Biochemist: The target is a lipocalin-like domain-containing protein from Cyanophyceae, and the binder is a nanobody, numbered sequentially along its chain.

Target: MTQGTEMTDSIVSKDALVGTWKLVEVKSVDNQQKISYPYGENPVGYTIYTQEGYMSSSIIMRNRLGLGLPIQEIFNMAYGGKAKITNLFKYLRATVRYIQAGNKYASYICKYEIRDNKLIYHIEVSLVPDFIGTDLEMAFEISEDTLVITRLYGDNKDNSVIASWQRVS

Starting binder: EVQLVESGGGLVQPGGSLRLSCAASGFVFDIYRMSWVRQAPGKGLEWIGRILITGSAFYNPSLQSLVTISRDNSKNTLYLQMNSLRAEDTATYYCARDKLMYNEMDYWGQGTTVTVSS

Predicted starting complex, target first:
């Protein structure tokens, strides 16, 4: 007979989350207990929680390949400028590299709340458009300057992603 | 294939101390919260405490002054330190793995018996 309601082992107020956190590690553990590192063993990322109930998070894998185009041509791609089609191979290569770079980038902005000792993100901005308007539910722990976030995924929710963060401020 | 094996139980005199160990295998130990639970003879289960992934521990308030839970992730081992033991602390002590994201236990060890007697 174990009762979580008699013990308050995850009392975390919004005040404890507020601030800036630097990513230490992201690992995934599948249903066969095999560890993988979706953003490599030395990822880069920050998560910011505001008092107003917003959070922003960006995570990348180090050493992603650039598109191989001059910066001005990259701006044209982003802002609707017209590029000359004089080297189709370069633009096809850049497109592939863009996709590869994006697959190793996680980015979203959410409203957040704490409900039933879980962290709930209501996604409003996301690199992956299909996530906009969806919710994420995560377990979290704060101990001094360490934040650990655990999320389940997969058809039977038997795979996990565990992200560890260190407080900057 | 998940295995939890408690050890360190035995006979101890009142006022004494004892450290229990729980050796874990078959899973990635350091991503799970872990719990200690005990059952005195003829009584129900009593939750002792939980250690988080961060290493912070939370305890049943009635036992908080008697116990300390720690873990060594490099050895896949959970520990329970018990001090100032009394006759009513006689019980079988179990370690358990908490389900990911939830404060529910999904796997249990077979237990180790502690007897506090003069």
């Amino acid at each position: 007979m174990t009762q979580g309601t008699e013990m308050t082992d995850s009392i975390v107020s919004k005040d404890a989350l507020v601030g800036t956190w630097k990513l230490v590690e992201v690992k995934s553990v599948d249903n066969q207990q095999k560890i993988s590192y979706p953003y490599g063993e030395n990822p880069v990322g920050y998560t910011i929680y505001t008092q107003e109930g917003y959070m922003s998070s960006s995570i990348i894998m180090r050493n992603r390949l650039g598109l191989g185009l001059p910066i001005q041509e990259i701006f044209n791609m982003a802002y609707g400028g017209k590029a000359k089609i004089t080297n189709l191979f370069k633009y096809l290569r850049a497109t592939v590299r863009y996709i590869q770079a994006g697959n190793k980038y996680a980015s979203y902005i959410c409203k957040y709340e704490i409900r039933d000792n879980k962290l709930i993100y209501h996604i409003e901005v996301s690199l992956v458009p299909d996530f906009i308007g969806t919710d994420l539910e995560m377990a979290f722990e704060i101990s001094e300057d360490t934040l650990v976030i655990t999320r389940l995924y997969g058809d039977n929710k038997d795979n996990s992603v565990i992200a560890s963060w260190q407080r900057v401020s | 294939e998940v295995q939890l094996v408690e050890s360190g139980g035995g006979l101890v005199q009142p006022g004494g101390s004892l450290r229990l160990s729980c050796a874990a295998s078959g899973f990635v130990f350091d991503i799970y919260r872990m719990s200690w639970v005990r059952q005195a003879p003829g009584k129900g289960l009593e939750w002792i405490g939980r250690i988080l992934i961060t290493g912070s521990a939370f305890y049943n308030p009635s036992l908080q002054s008697l116990v300390t839970i720690s873990r060594d992730n490099s050895k896949n081992t959970l520990y329970l330190q018990m001090n100032s033991l009394r006759a009513e602390d006689t019980a079988t002590y179990y370690c358990a793995r908490d389900k990911l994201m939830y404060n529910e236990m999904d796997y249990w060890g077979q237990g180790t018996t502690v007897t506090v007697s003069s």

Where is the site?

Structural biologist: It spans target strands carrying Q33, E141 and L152, plus the N-terminal loop. Every structure and outcome here is predicted, with no measurement behind it. Each design modifies the parent, meaning the best binder so far.

Biochemist: In the binder's CDR2, R50 grazes target T2. Is R50→P tolerated without loss of affinity?

Structural biologist: No, predicted affinity drops. Proline rests against target M7, but binder M101 loses target T150. Proline may distort the strand leading into CDR2.

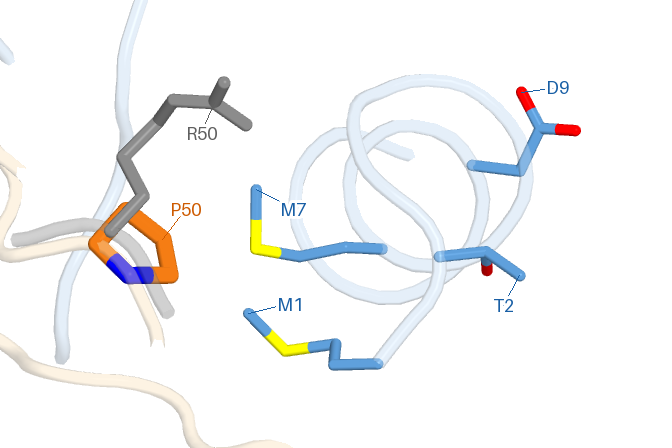
R50→P near target T2 and M7, with the old side chain gray, the new one orange and target residues blue. Dashes in these pictures mark polar contacts in a single prediction; only those that persist from model to model count as bonds in the text.

Biochemist: In CDR1, V28 contacts target V29, Q33 and I35, with a backbone hydrogen bond to Q33, while I31 touches target V29 and I162. Do V28→G and I31→P make the binder less effective?

Structural biologist: Yes, far less, by prediction. No reliable pose emerges. Lost hydrophobic surface or altered loop shape could be responsible.

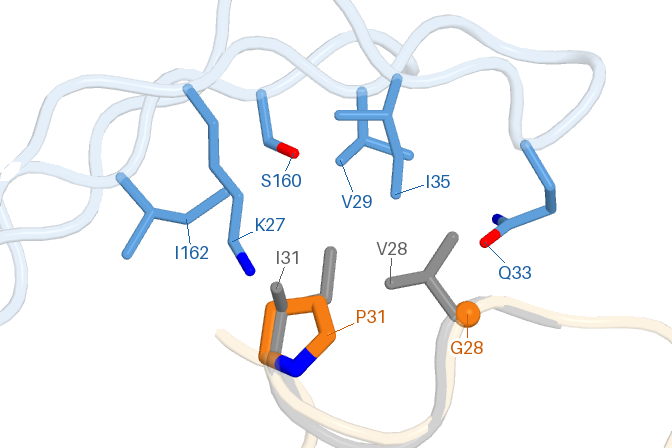
V28→G and I31→P laid onto the parent's pose, near target V29, Q33, I35 and I162.

Biochemist: CDR2's I53 touches target V148 and E141, bonding to the latter through the backbone; CDR3's N103 hydrogen-bonds to target D9. Is the design with I53→V and N103→K better than the parent?

Structural biologist: No, it is modelled as much poorer. Its placement is uncertain, so contacts cannot explain why.

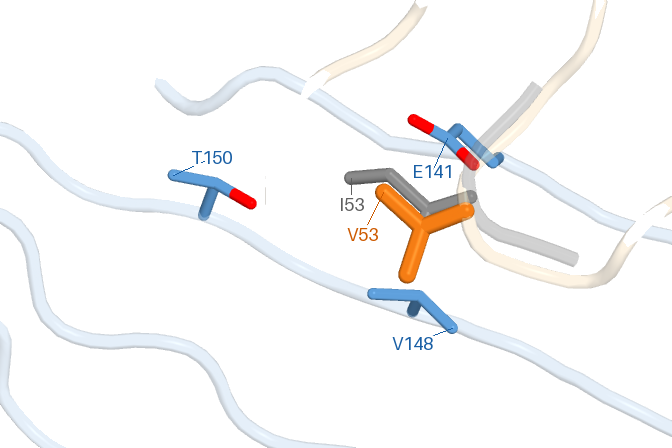
I53→V near target E141, V148 and T150.

Biochemist: CDR2's T54 has a backbone hydrogen bond to target E141 and also touches S143 and V148. Is T54→N tolerated alongside N103→Y?

Structural biologist: No, expected affinity falls sharply, and there is no dependable pose. Asparagine may suit target V148 poorly, or tyrosine may crowd D9.

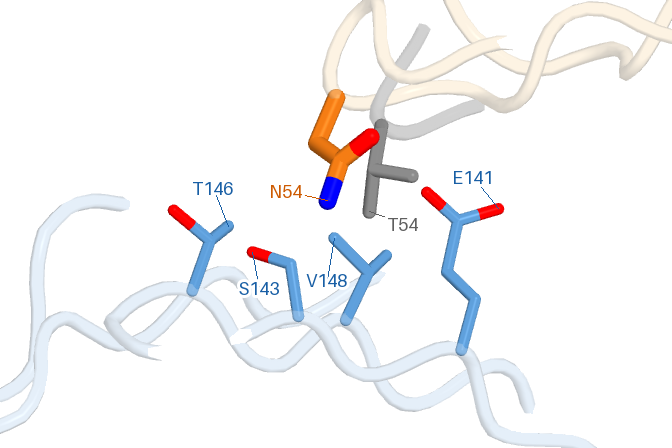
T54→N near target E141, S143 and V148.

Biochemist: CDR1's Y32 hydrogen-bonds to target Q33. Does Y32→Q with N103→Y weaken binding?

Structural biologist: Yes, greatly, in the prediction. The complex is unresolved, though disturbing two hydrogen-bonding residues is a plausible cause.

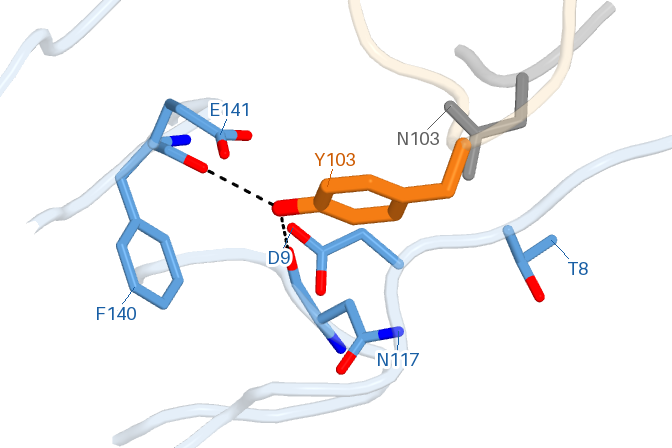
N103→Y near target T8, D9 and E141.

Biochemist: At those same partners of target Q33 and D9, do Y32→T and N103→D give a better binder?

Structural biologist: No, a far poorer one is predicted, without a trustworthy pose. Threonine may not reach Q33, and aspartate may repel D9.

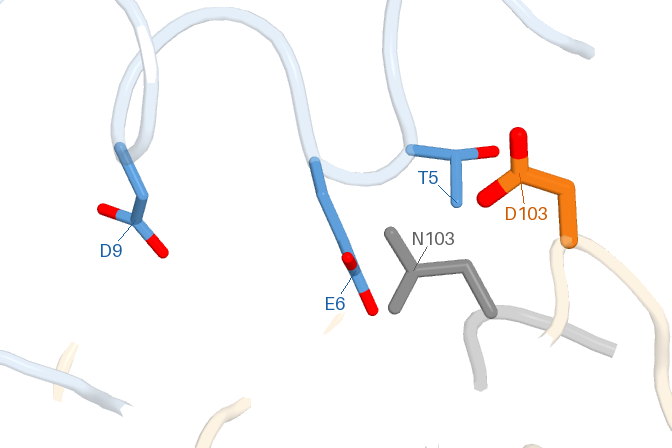
N103→D near target T5, E6 and D9.

Biochemist: CDR2's L52, like T54, lies against target E141. Are L52→H and T54→S tolerated?

Structural biologist: No, computed affinity drops steeply. No pose is convincing, but both replacements remove aliphatic surface, which this strand may need.

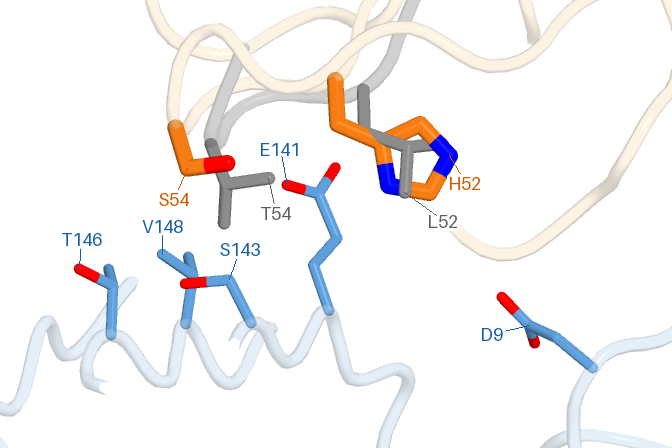
L52→H and T54→S near target E141, S143 and V148.

Biochemist: Does T54→I alone, beside target E141, S143 and V148, make the binder less effective?

Structural biologist: No, it is predicted to be more effective, and becomes the parent. Isoleucine keeps threonine's contacts and adds target I142, although binder S56 loses its hydrogen bond to target S143. Extra nonpolar packing probably outweighs that loss.

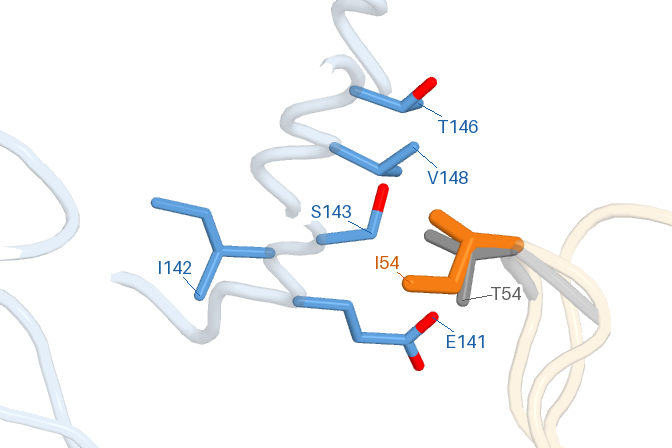
T54→I near target E141, I142, S143 and V148.

Biochemist: CDR1's R33 leans on target E141 and forms a salt bridge with it. Is the R33→M design better than the new parent?

Structural biologist: No, it is expected to bind far worse, and cannot be placed reliably. Arginine's polar, charged tip probably suits these acidic surroundings better than methionine does.

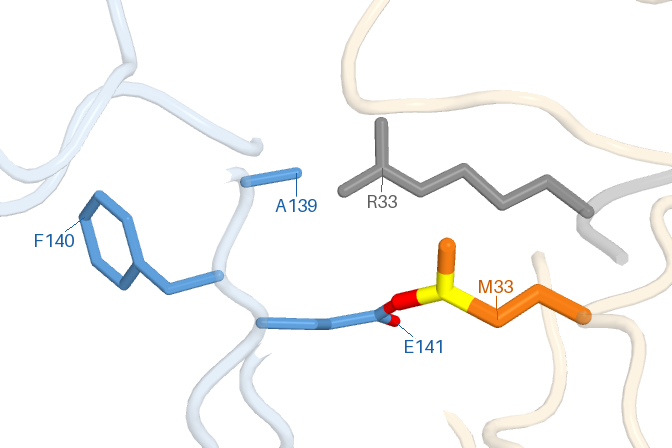
R33→M near target A139, F140 and E141.

Biochemist: In this parent's CDR2, L52 contacts target E141 and F58 contacts target T8. Are L52→R and F58→I tolerated?

Structural biologist: Yes, predicted affinity even improves, so both carry forward. Those contacts persist, and R52 adds a hydrogen bond to the backbone of target I142, while binder R33 loses its salt bridge. The new bond may compensate, but neither replacement is tested alone.

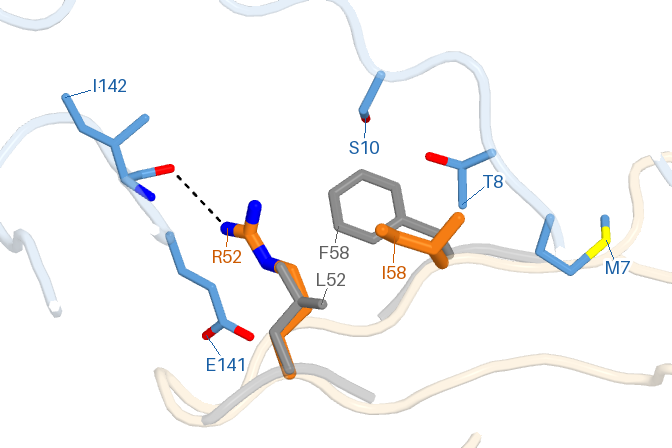
L52→R and F58→I near target T8, E141 and I142.

Biochemist: Binder V28 still sits among target V29, Q33 and I35. Does V28→T impair binding?

Structural biologist: Yes, severely, as modelled. Threonine keeps the backbone bond but trades packing against Q33 for another hydrogen bond, and binder Y32 loses its bond to Q33. A hydroxyl probably fits poorly beside the hydrophobic V29 and I35.

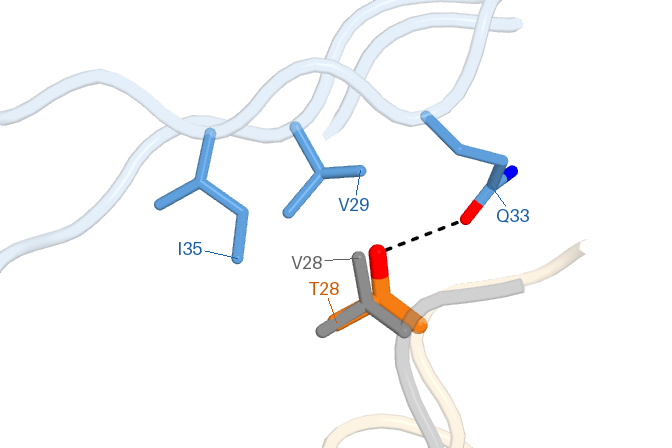
V28→T near target V29, Q33 and I35.

Biochemist: CDR3's L100 touches target L152. Does L100→Q combined with V28→T beat the parent?

Structural biologist: No, computed binding is much poorer. Q100 keeps L152 and hydrogen-bonds to target S160, but T28 loses target I35, and binder F27 and Y32 release target Q33. Given its effect alone, V28→T is the likely burden.

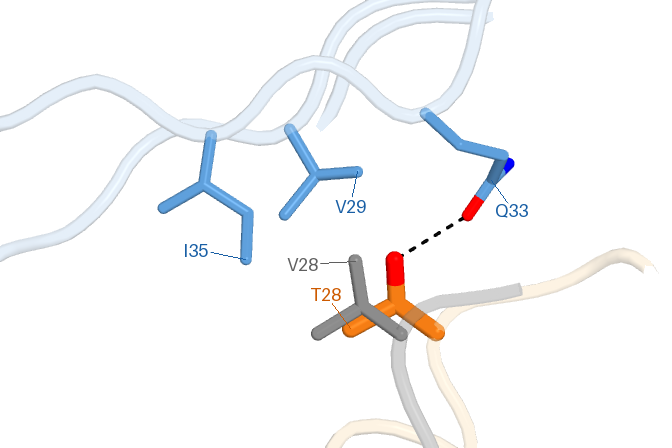
V28→T in this design, beside target V29, Q33 and I35.

Biochemist: CDR3's M101 contacts target K118, E137 through A139, and T150 through L152, with a backbone hydrogen bond to K118. Is M101→F tolerated with V28→T?

Structural biologist: No, a large affinity loss is predicted. Phenylalanine loses that bond and the contacts with T150 and R151. It may fit less well than flexible methionine, though V28→T could explain the loss by itself.

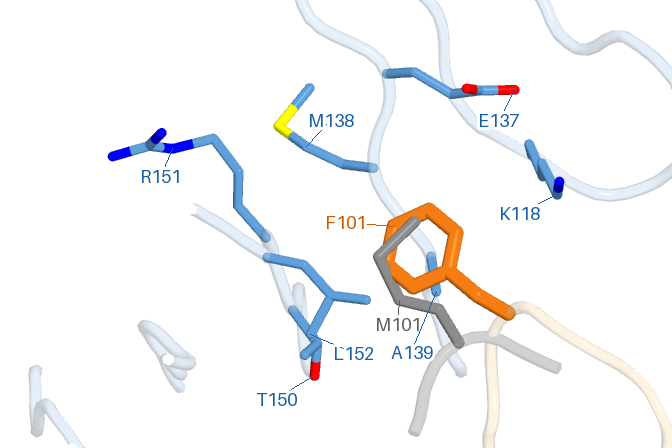
M101→F near target K118, M138, A139 and L152.

Biochemist: CDR3's K99 has no lasting target contact. Does K99→N with V28→T make the binder less effective?

Structural biologist: Yes, predicted binding is weaker. N99 finds no stable partner either, binder L100 shifts from target L152 to A139, F140 and E141, and Y32 again releases target Q33. Threonine remains the likely liability.

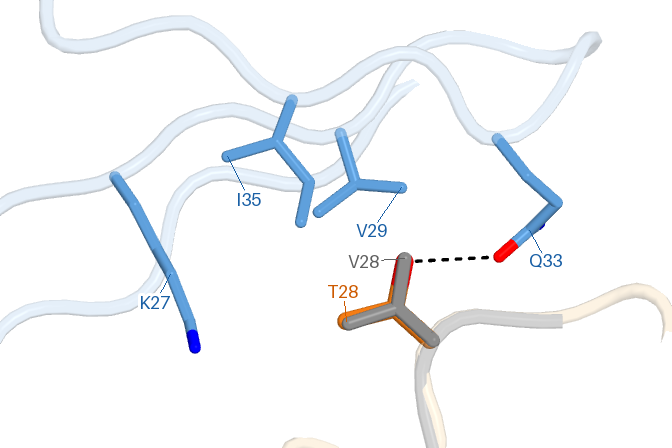
V28→T near target K27, V29, Q33 and I35.

Biochemist: Binder Y32 bonds to target Q33, while CDR3's M105 makes no consistent contact. Is the design with Y32→S and M105→Y a better binder?

Structural biologist: No, it is expected to be poorer. Binder Y105, W47 and R50 all engage target E6, but S32 loses Q33, I53 leaves target V148, and M101 loses its bond to target K118. Gains on the loop apparently fail to repay losses on the strands.

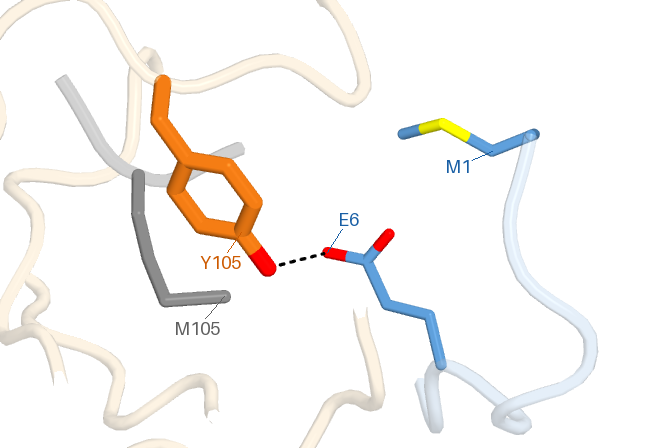
M105→Y near target M1 and E6.

Biochemist: CDR3's Y102 only brushes target K118 and L152. Is Y102→L tolerated with V28→I, at the patch formed by target V29, Q33 and I35?

Structural biologist: No, modelled affinity falls a long way. I28 loses V29; L102 settles against L152, while binder L100 leaves it and M101 loses target T150 and R151. Extra bulk at position 28 or rearrangement of CDR3 could be responsible.

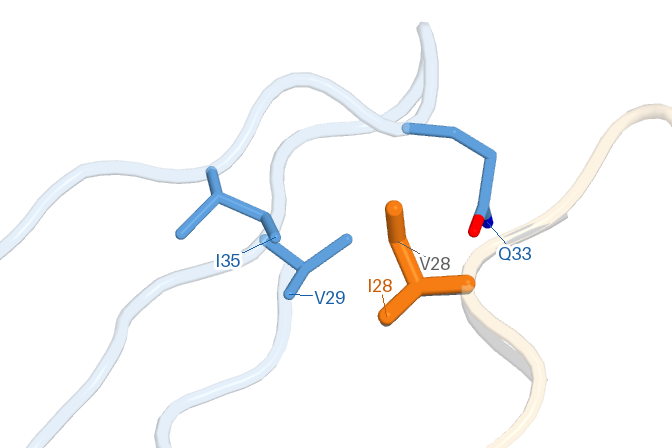
V28→I near target V29, Q33 and I35.

Biochemist: Binder L100 rests on target L152, which Y102 skims. Do L100→Q and Y102→D weaken binding?

Structural biologist: No, predicted binding improves, and both are kept. Q100 retains L152, adds target T150 and hydrogen-bonds to target S160. D102 has no persistent contact, and M101 gives up target T150 and R151. Glutamine's combination of packing and hydrogen bonding may help, but the pair's contributions cannot be separated.

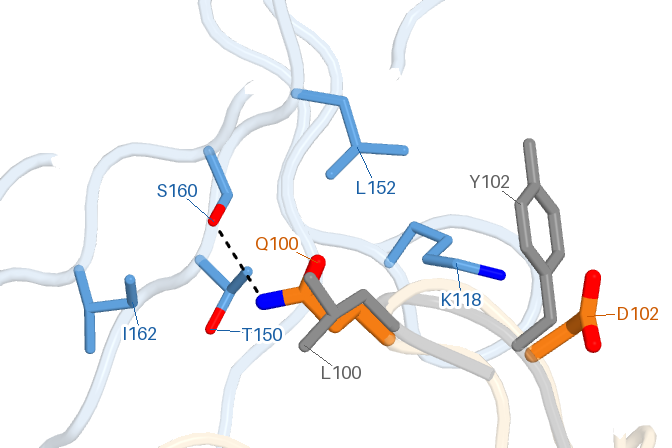
L100→Q and Y102→D near target K118, T150, L152 and S160.

Biochemist: Which design is best overall?

Structural biologist: That one, carrying L52→R, T54→I, F58→I, L100→Q and Y102→D. It is predicted to bind far better than the starting nanobody, with a confidently modelled interface.

Final binder: EVQLVESGGGLVQPGGSLRLSCAASGFVFDIYRMSWVRQAPGKGLEWIGRIRIIGSAIYNPSLQSLVTISRDNSKNTLYLQMNSLRAEDTATYYCARDKQMDNEMDYWGQGTTVTVSS

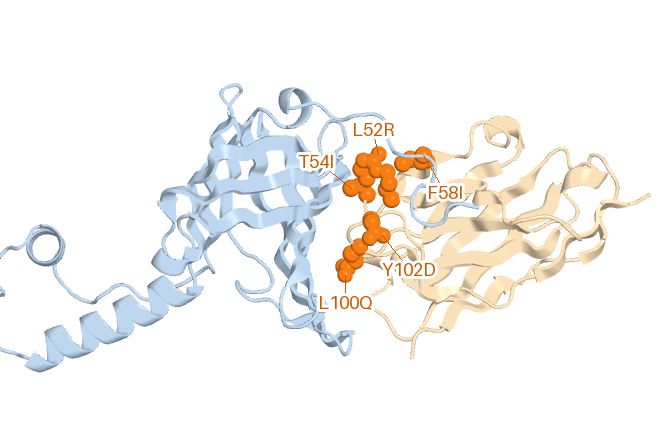
The final complex, with the target pale blue, the binder pale orange and the changed side chains as orange spheres.

Biochemist: What does this target want from a binder?

Structural biologist: The predictions favor contact with its strands from all three CDRs. In CDR1, that means compact, nonpolar V28 against target V29 and I35, hydrophobic I31 against target I162, and arginine at 33, even without its original salt bridge. Binder D30 pairs with target K27, although no design varies it.

In CDR2, they favor isoleucines at 53 and 54, covering target V148 while making backbone bonds to E141. They also favor the long hydrogen-bond donor R52, reaching target I142, together with I58. In CDR3, they favor flexible M101 across target K118, M138, A139 and L152, and polar Q100 toward target S160, accompanied by D102. Framework L45, W47 and P61 meet the target's N-terminal loop.

They argue against threonine at binder position 28, proline at 50 and methionine at 33, each unfavorable alone. Keeping N103 also looks prudent: every design replacing it is predicted to bind far worse, though always with a second replacement present.